# Designing a nanobody against a probable phosphoglycerate mutase

The target is a probable phosphoglycerate mutase from Paracoccaceae, possibly a single domain of the protein. The site combines several helices with neighboring loops and a bit of strand.

Target sequence: MAFEHPFYFLRHGRTEWNAKGVTQGQLDVKLDAVGYAQAMRAAEVMRDQPVSHIVASPLARARETAEILADAKGLKVILDDGLKECHLGEHQGKPHGPWLMEYWRGAYAPPGGETFAEFAARAWEAMKRAVARGPNTLIVAHGGLWLAAQTRVKVDPPLRRVPNALPLRVMPAADVWRHRALDKQRAAELLDDAGAPPV

Starting nanobody: QVQLVQSGGGLVQAGGSLRLSCAASVRILDFYIMGWYRQAPGKQRELVADIFKWGNTYYADSGKGRFTISRDNAKNTVYLQMNRLKPEDTAVYYCHAPRFVGGGDSAWGQGTQVTVSS

Structure prediction before any mutation:
Amino acid sequence: MAFEHPFYFLRHGRTEWNAKGVTQGQLDVKLDAVGYAQAMRAAEVMRDQPVSHIVASPLARARETAEILADAKGLKVILDDGLKECHLGEHQGKPHGPWLMEYWRGAYAPPGGETFAEFAARAWEAMKRAVARGPNTLIVAHGGLWLAAQTRVKVDPPLRRVPNALPLRVMPAADVWRHRALDKQRAAELLDDAGAPPV
Amino acid sequence: QVQLVQSGGGLVQAGGSLRLSCAASVRILDFYIMGWYRQAPGKQRELVADIFKWGNTYYADSGKGRFTISRDNAKNTVYLQMNRLKPEDTAVYYCHAPRFVGGGDSAWGQGTQVTVSS
């Protein structure tokens, strides 16, 4: 279950649907202007980080974020379908709703979508493949994968929701992922999530 | 297959207390989360409280400050202590556990009626 290497985790930059509270799942929504600017800042924040590989979700919002980081680093983006966000079936394209709390708890799955258990299993294996490439892999993906990992590891300090485009350094040890924000100006965003309910 | 067997519940006057129990057929720490849900007549099922494998808890606003979720790992049992009960707490209460090891088996208890008279 344990990951063998430290790594970086980066949730894609903002989309218009993030701003509006619309369920994206595997619909191929692109970065908005704020999301693009966030990804450019993340590239600047990570300028001196020794990233060895960039592995990303193929969904446009994550791939576009990863390409900005890759260009800054002179690296290529490696795509892994297992890093896609959860497929949320008939709810995709619709506003968020109370069903999301049940989804993240495995108590409900949208018709036509993945159960949280199915998503968590594939997301875990995809992240493990990415990190197995060596130390200092950068994973560029989605918020659901951070929640999915927590079915198998404790994150320390507690963090249920990863902000858009805030690079995290992640240091696995046994069944614990210790993490820290790399953007000092945004580090307080992680403290606001401490002790908060999932969702 | 995982089985969740509930006990407790019943009729109580407003202001009273009840303790619900949910015994699992496997170790409860095999689940990353266990929770209590309720469904009142004519309403959709709603989350009441849950407890993570790691010990942190969540309470819905409807029961916050009055309800406490806890567990006894040796007895493979999760509890919901409900204090200062109100008529609007009347519902069938269900415990739930997802299982993610080896794929997605989810289990629901059989349900326990709680009735709070005014």

All structures and outcomes here come from modelling, and none has been checked by experiment. Numbering runs sequentially along each chain, without an antibody scheme. Each candidate adds mutations to the incumbent, the best nanobody so far, and is compared with it.

## Aromatic contacts across the CDRs

Q: The nanobody's Tyr32, in CDR1, hydrogen-bonds to the backbone of target Trp104 and rests against Phe116 and Thr151. Its Tyr58, in CDR2, touches target Met101 and Pro197. What does Y32R/Y58N do?

A: The pair is computed to be strongly unfavorable, and no reliable binding arrangement emerges. Replacing aromatic rings with charged or polar groups probably costs packing, though neither mutation can be singled out.

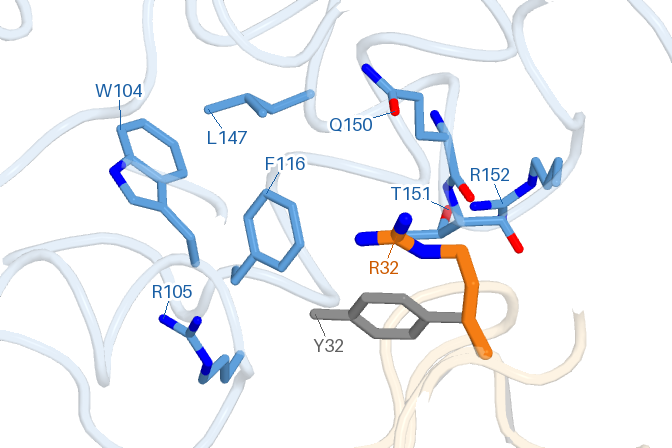
Y32R overlaid on the earlier pose, with the old side chain gray, the new one orange, and target residues including Trp104, Phe116 and Thr151 blue. The close-ups each come from a single predicted structure, whose polar contacts are dashed; the discussion ignores those that don't recur across predictions.

Q: In CDR2, Trp54 lies against target Val153 and Lys154, while CDR3's Phe100 meets target Phe116, Ala117 and Thr151. How does W54E/F100I fare?

A: It is predicted to impair binding severely, and the nanobody cannot be placed with confidence. Glutamate could in principle pair with target Lys154, but the loss of broad ring surfaces may matter more.

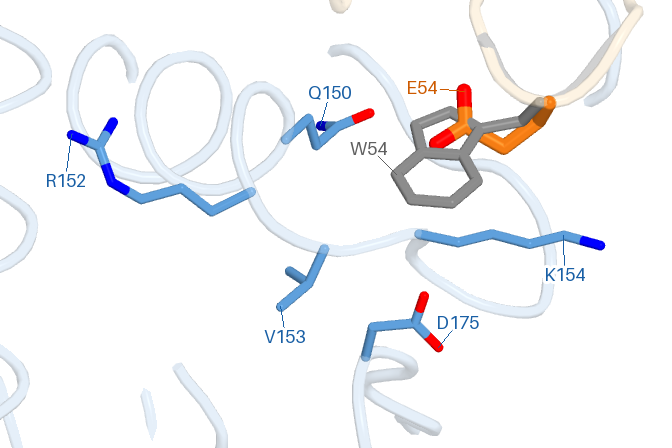
W54E overlaid on the earlier pose, near target Val153, Lys154 and Asp175.

Q: CDR2's Asp50 forms a salt bridge with target Arg105. In CDR3, Phe100 sits against target Phe116, and Gly103 and Gly104 lack stable contacts. What follows from D50S/F100Y/G103D/G104S?

A: The set is computed to be highly unfavorable and yields no dependable complex. Losing the charge pair is one plausible cause, and reduced loop flexibility is another.

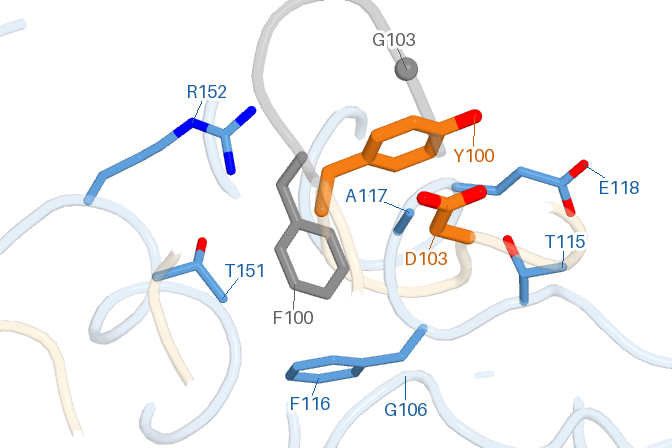
F100Y/G103D overlaid on the earlier pose, near target Thr115, Phe116 and Glu118.

Q: The nanobody's Tyr32 contacts target Trp104, Phe116 and Thr151, whereas Asn56 in CDR2 has no consistent partner. What is the effect of Y32W/N56H?

A: These mutations are predicted to impair binding greatly. The new Trp32 keeps the tyrosine's contacts and adds target Arg105, Leu147 and Gln150, and the new His56 hydrogen-bonds to target Arg160. However, the nanobody shifts, and its framework Arg45 loses a salt bridge to target Glu102. That rearrangement may outweigh the local gains.

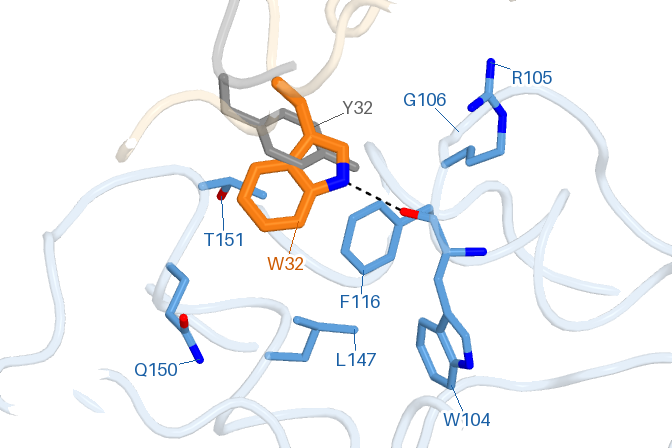
Y32W among target Trp104, Phe116, Leu147 and Thr151.

## Around target Arg160 and Ala107

Q: Phe52 in CDR2 makes no lasting contact, and Arg99 in CDR3 only grazes target Ala117. How does F52M/R99P fare?

A: The pair is computed to be favorable, and this candidate replaces the start as the incumbent. Its Met52 lies against target Arg160, and its Pro99 against target Gly106. Its Asp50 also gains a salt bridge to Arg160, while its Tyr58 reaches target Gly195. Flexible methionine may accommodate the arginine, and proline may steady CDR3, but their contributions cannot be separated.

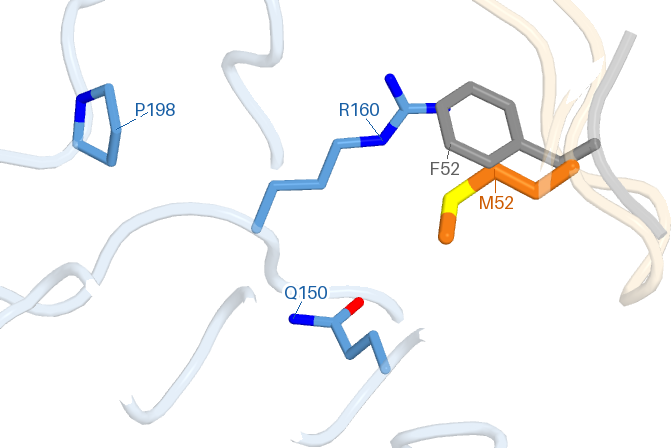
F52M beside target Gln150, Arg160 and Pro198.

Q: In CDR3, Asp105 has no stable partner and Ser106 just brushes target Gly106. What does D105T/S106G do?

A: It is predicted to improve binding, so both mutations are carried forward. The new Thr105 settles against target Ala107 and Tyr108, while the nanobody's Gly106 retains only the faint contact. Threonine, uncharged and bearing a methyl group, probably suits this nonpolar patch better than aspartate, and glycine may help the loop bend toward it.

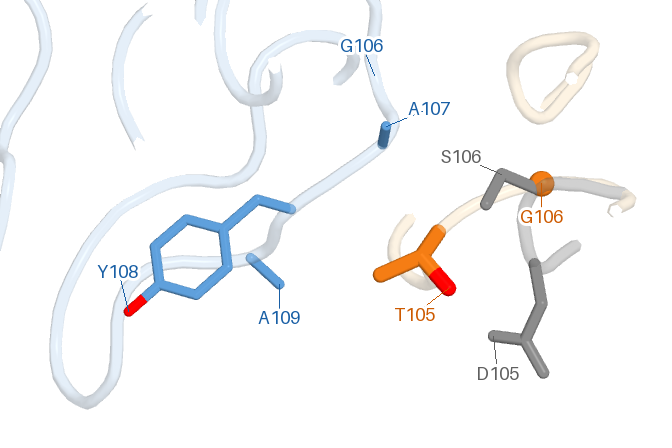
D105T/S106G near target Ala107 and Tyr108, with the old binder overlaid on the new pose.

Q: The incumbent's Asp50 pairs with target Arg105 and Arg160, and its Thr105 touches target Ala107 and Tyr108. What happens with D50W/T105M?

A: Binding is predicted to be severely impaired, with no trustworthy placement of the nanobody. Tryptophan removes the negative charge and adds bulk beside the arginines, a likely problem, although methionine may also fit poorly.

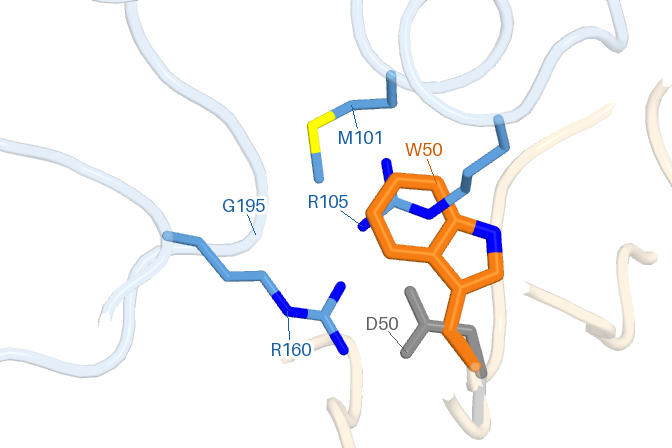
D50W overlaid on the earlier pose, near target Arg105 and Arg160.

## CDR1 and the patch around target Phe116

Q: The nanobody's Tyr32 bonds to the target Trp104 backbone, and its Tyr58 meets target Met101, Ala194 and Gly195. In CDR3, His96 touches target Ala107 and Gly103 skims target Thr115. How does Y32F/Y58L/H96K/G103L fare?

A: The combination is computed to be very unfavorable, leaving the bound arrangement uncertain. Phenylalanine lacks tyrosine's hydrogen-bonding hydroxyl, but any of the four mutations could be responsible.

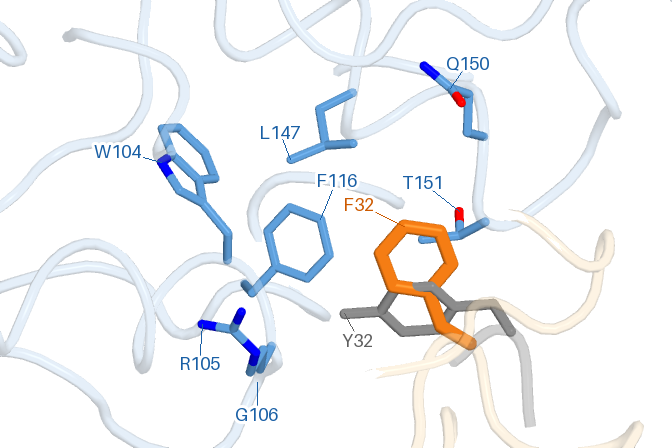
Y32F beside target Trp104, Phe116 and Thr151.

Q: The nanobody's Asp30 (CDR1) and Lys53 (CDR2) lack steady partners. Its Tyr32 contacts target Trp104, Arg105, Phe116 and Thr151, and its Asn56 now touches target Pro158. What does D30S/Y32W/K53R/N56H do?

A: This set is predicted to improve binding, and all four mutations join the incumbent. The new Trp32 gives up the backbone hydrogen bond but lies against target Phe116, Leu147 and Thr151. The nanobody's Arg53 bonds to the target Thr151 backbone, its His56 touches target Pro158 and hydrogen-bonds to Arg160, and its Ser30 remains unengaged.

Y32W/N56H was computed to be strongly unfavorable in the starting nanobody. Its value therefore seems to depend on context, supplied by D30S/K53R, the mutations adopted in between, or both.

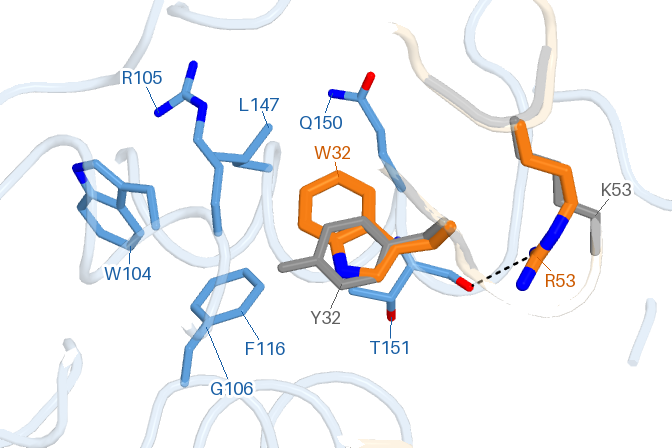
Y32W/K53R with target Phe116, Leu147 and Thr151.

## The CDR2 face and the CDR3 loop

Q: The nanobody's Asp50 bridges target Arg105 and Arg160, and its Tyr58 covers target Met101, Ala194 and Gly195. What is the effect of D50E/Y58G?

A: The pair is computed to be strongly unfavorable. The new Glu50 pairs only with target Arg105, Gly58 loses the tyrosine's contacts, and framework Arg45 loses its salt bridge to target Glu102. The longer acid may have less suitable geometry, though removing the ring could explain the result by itself.

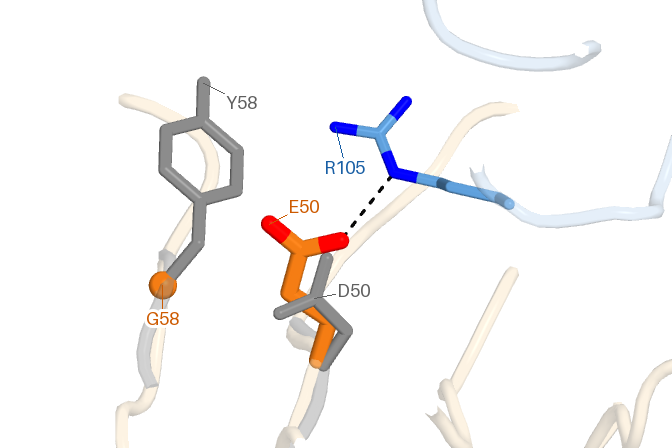
D50E/Y58G with target Arg105, the old binder overlaid on the new pose.

Q: The incumbent's Trp54 hydrogen-bonds to the target Val153 backbone and lies across Val153, Lys154 and Asp175. Its Pro99 touches target Gly106. What follows from W54I/P99L?

A: The mutations are predicted to impair binding sharply. The new Ile54 retains only target Lys154, the new Leu99 merely grazes target Ala117, and CDR3's Gly102 loses its backbone hydrogen bond to target Thr115. Isoleucine lacks tryptophan's breadth and ring NH, and removing proline may unsettle the loop.

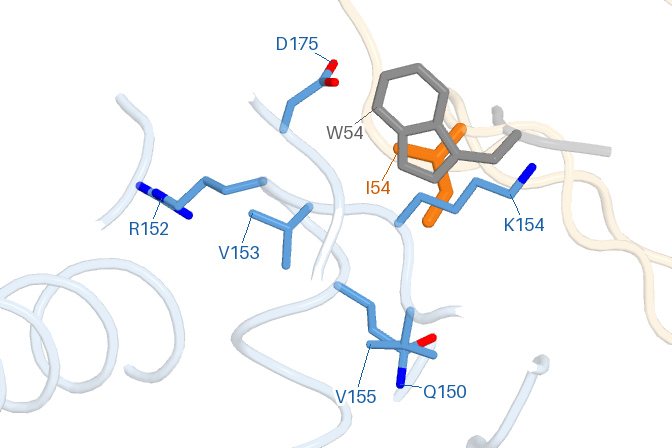
W54I beside target Val153, Lys154 and Asp175.

Q: The nanobody's Gly103 and Gly106 lightly brush target Thr115 and Gly106, respectively. How does G103A/G106F fare?

A: It is computed to be highly unfavorable. Neither new side chain finds a stable partner, and the nanobody's His56 and Gly102 lose their hydrogen bonds to target Arg160 and Thr115. One or both glycines may permit a backbone shape that larger residues resist.

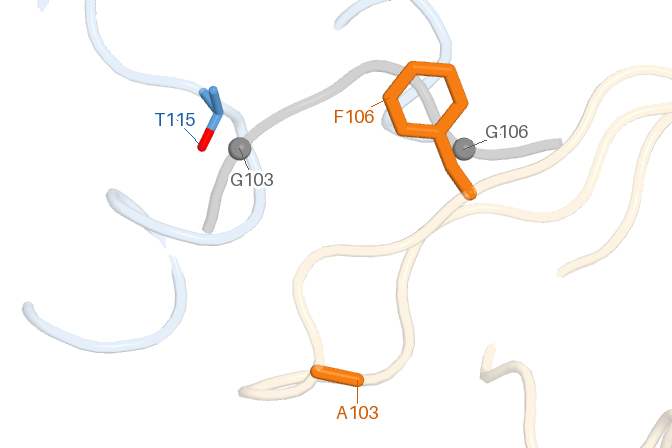
G103A/G106F with target Thr115.

## The CDR1 and CDR2 side chains

Q: The incumbent's Trp32 rests on target Phe116, Leu147 and Thr151, and its Met52 on target Gln150 and Arg160. What does W32N/M52H do?

A: Binding is predicted to be greatly impaired. The new Asn32 keeps only target Thr151, and the new His52 only target Gln150. The nanobody shifts, and its Asp50 and Arg45 lose their salt bridges to target Arg160 and Glu102, respectively. A small polar residue probably covers the hydrophobic patch poorly, and histidine may be less accommodating beside the arginine.

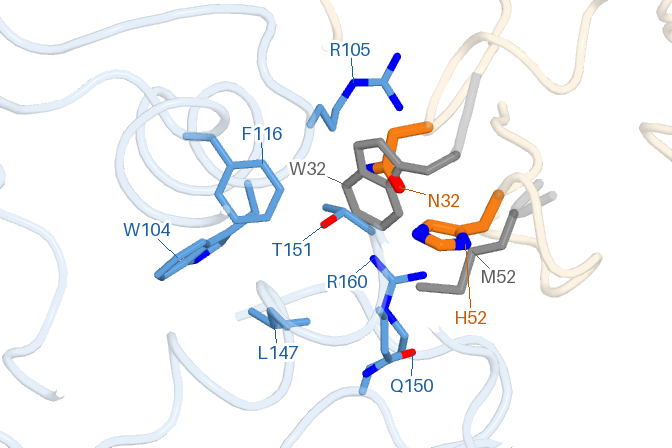
W32N/M52H near target Phe116, Gln150, Thr151 and Arg160.

Q: The nanobody's Trp32 covers that same patch, while its His56 touches target Pro158 and bonds to Arg160. What happens with W32L/H56N?

A: The pair is computed to be very unfavorable. The new Leu32 reaches only target Thr151, and Asn56 scarcely meets the histidine's former partners. Hydrophobicity without sufficient size seems inadequate at position 32, though the lost hydrogen bond may contribute.

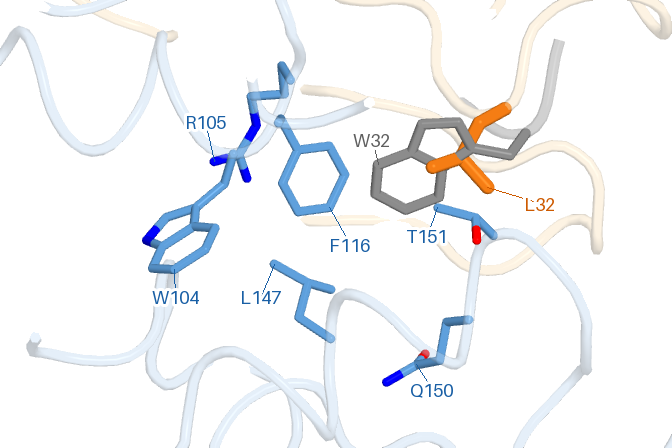
W32L among target Phe116, Leu147 and Thr151.

Q: The nanobody's His56 engages target Pro158 and Arg160, and its His96 sits against target Ala107. What is the effect of H56V/H96K?

A: It is predicted to impair binding severely. Both replacements make only glancing contact, and the nanobody's Arg45 salt bridge and Gly102 hydrogen bond disappear. Valine's side chain cannot hydrogen-bond, and charged lysine may be a poor match for alanine.

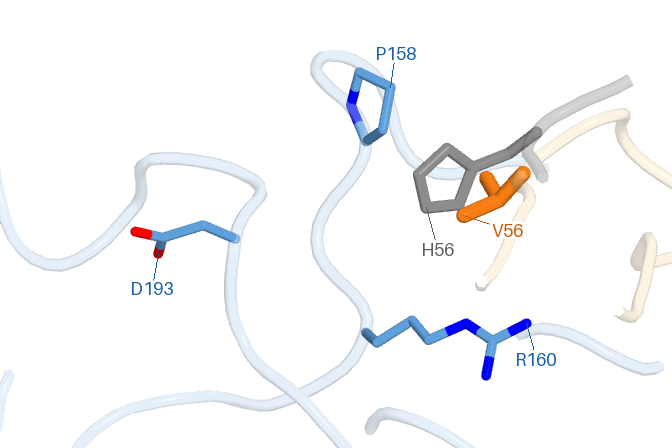
H56V beside target Pro158, Arg160 and Asp193.

## The whole interface

The best design carries D30S/Y32W/F52M/K53R/N56H/R99P/D105T/S106G. Together, these mutations are predicted to improve binding greatly over the start, and the interface is modelled with confidence.

Final nanobody: QVQLVQSGGGLVQAGGSLRLSCAASVRILSFWIMGWYRQAPGKQRELVADIMRWGHTYYADSGKGRFTISRDNAKNTVYLQMNRLKPEDTAVYYCHAPPFVGGGTGAWGQGTQVTVSS

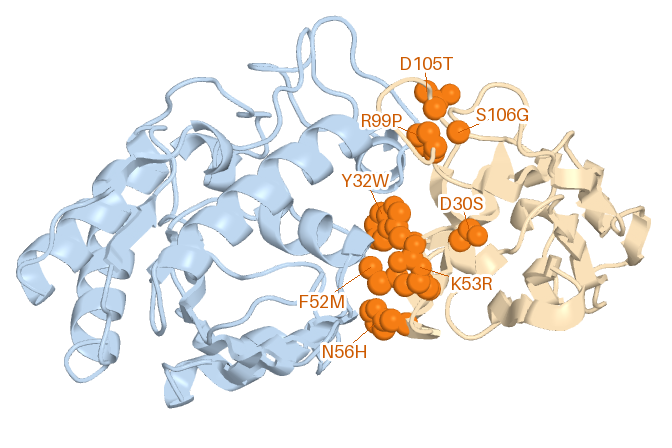
The final complex, with the target pale blue, the nanobody pale orange, and side chains that differ from the start as orange spheres.

Because mutations came in groups, preferences at single positions are inferences. The predictions favor a large aromatic at nanobody position 32 against target Phe116, Leu147 and Thr151, with tryptophan's benefit depending on context. Around target Arg105 and Arg160, they favor a short acid at nanobody position 50, flexible methionine at 52 and hydrogen-bonding histidine at 56. Elsewhere in CDR2, Arg53 and Trp54 bond to the target backbone, and the rings of Trp54 and Tyr58 supply broad packing.

In CDR3, the predictions favor His96, Pro99 and Thr105 along the target loop from Gly106 to Tyr108, with glycines at nanobody positions 103 and 106. They disfavor shrinking the interface aromatics, replacing Asp50 or adding side chains to those glycines. They also caution against changes that break the nanobody's Arg45 salt bridge to target Glu102 or its Gly102 hydrogen bond to target Thr115, even when new contacts form elsewhere.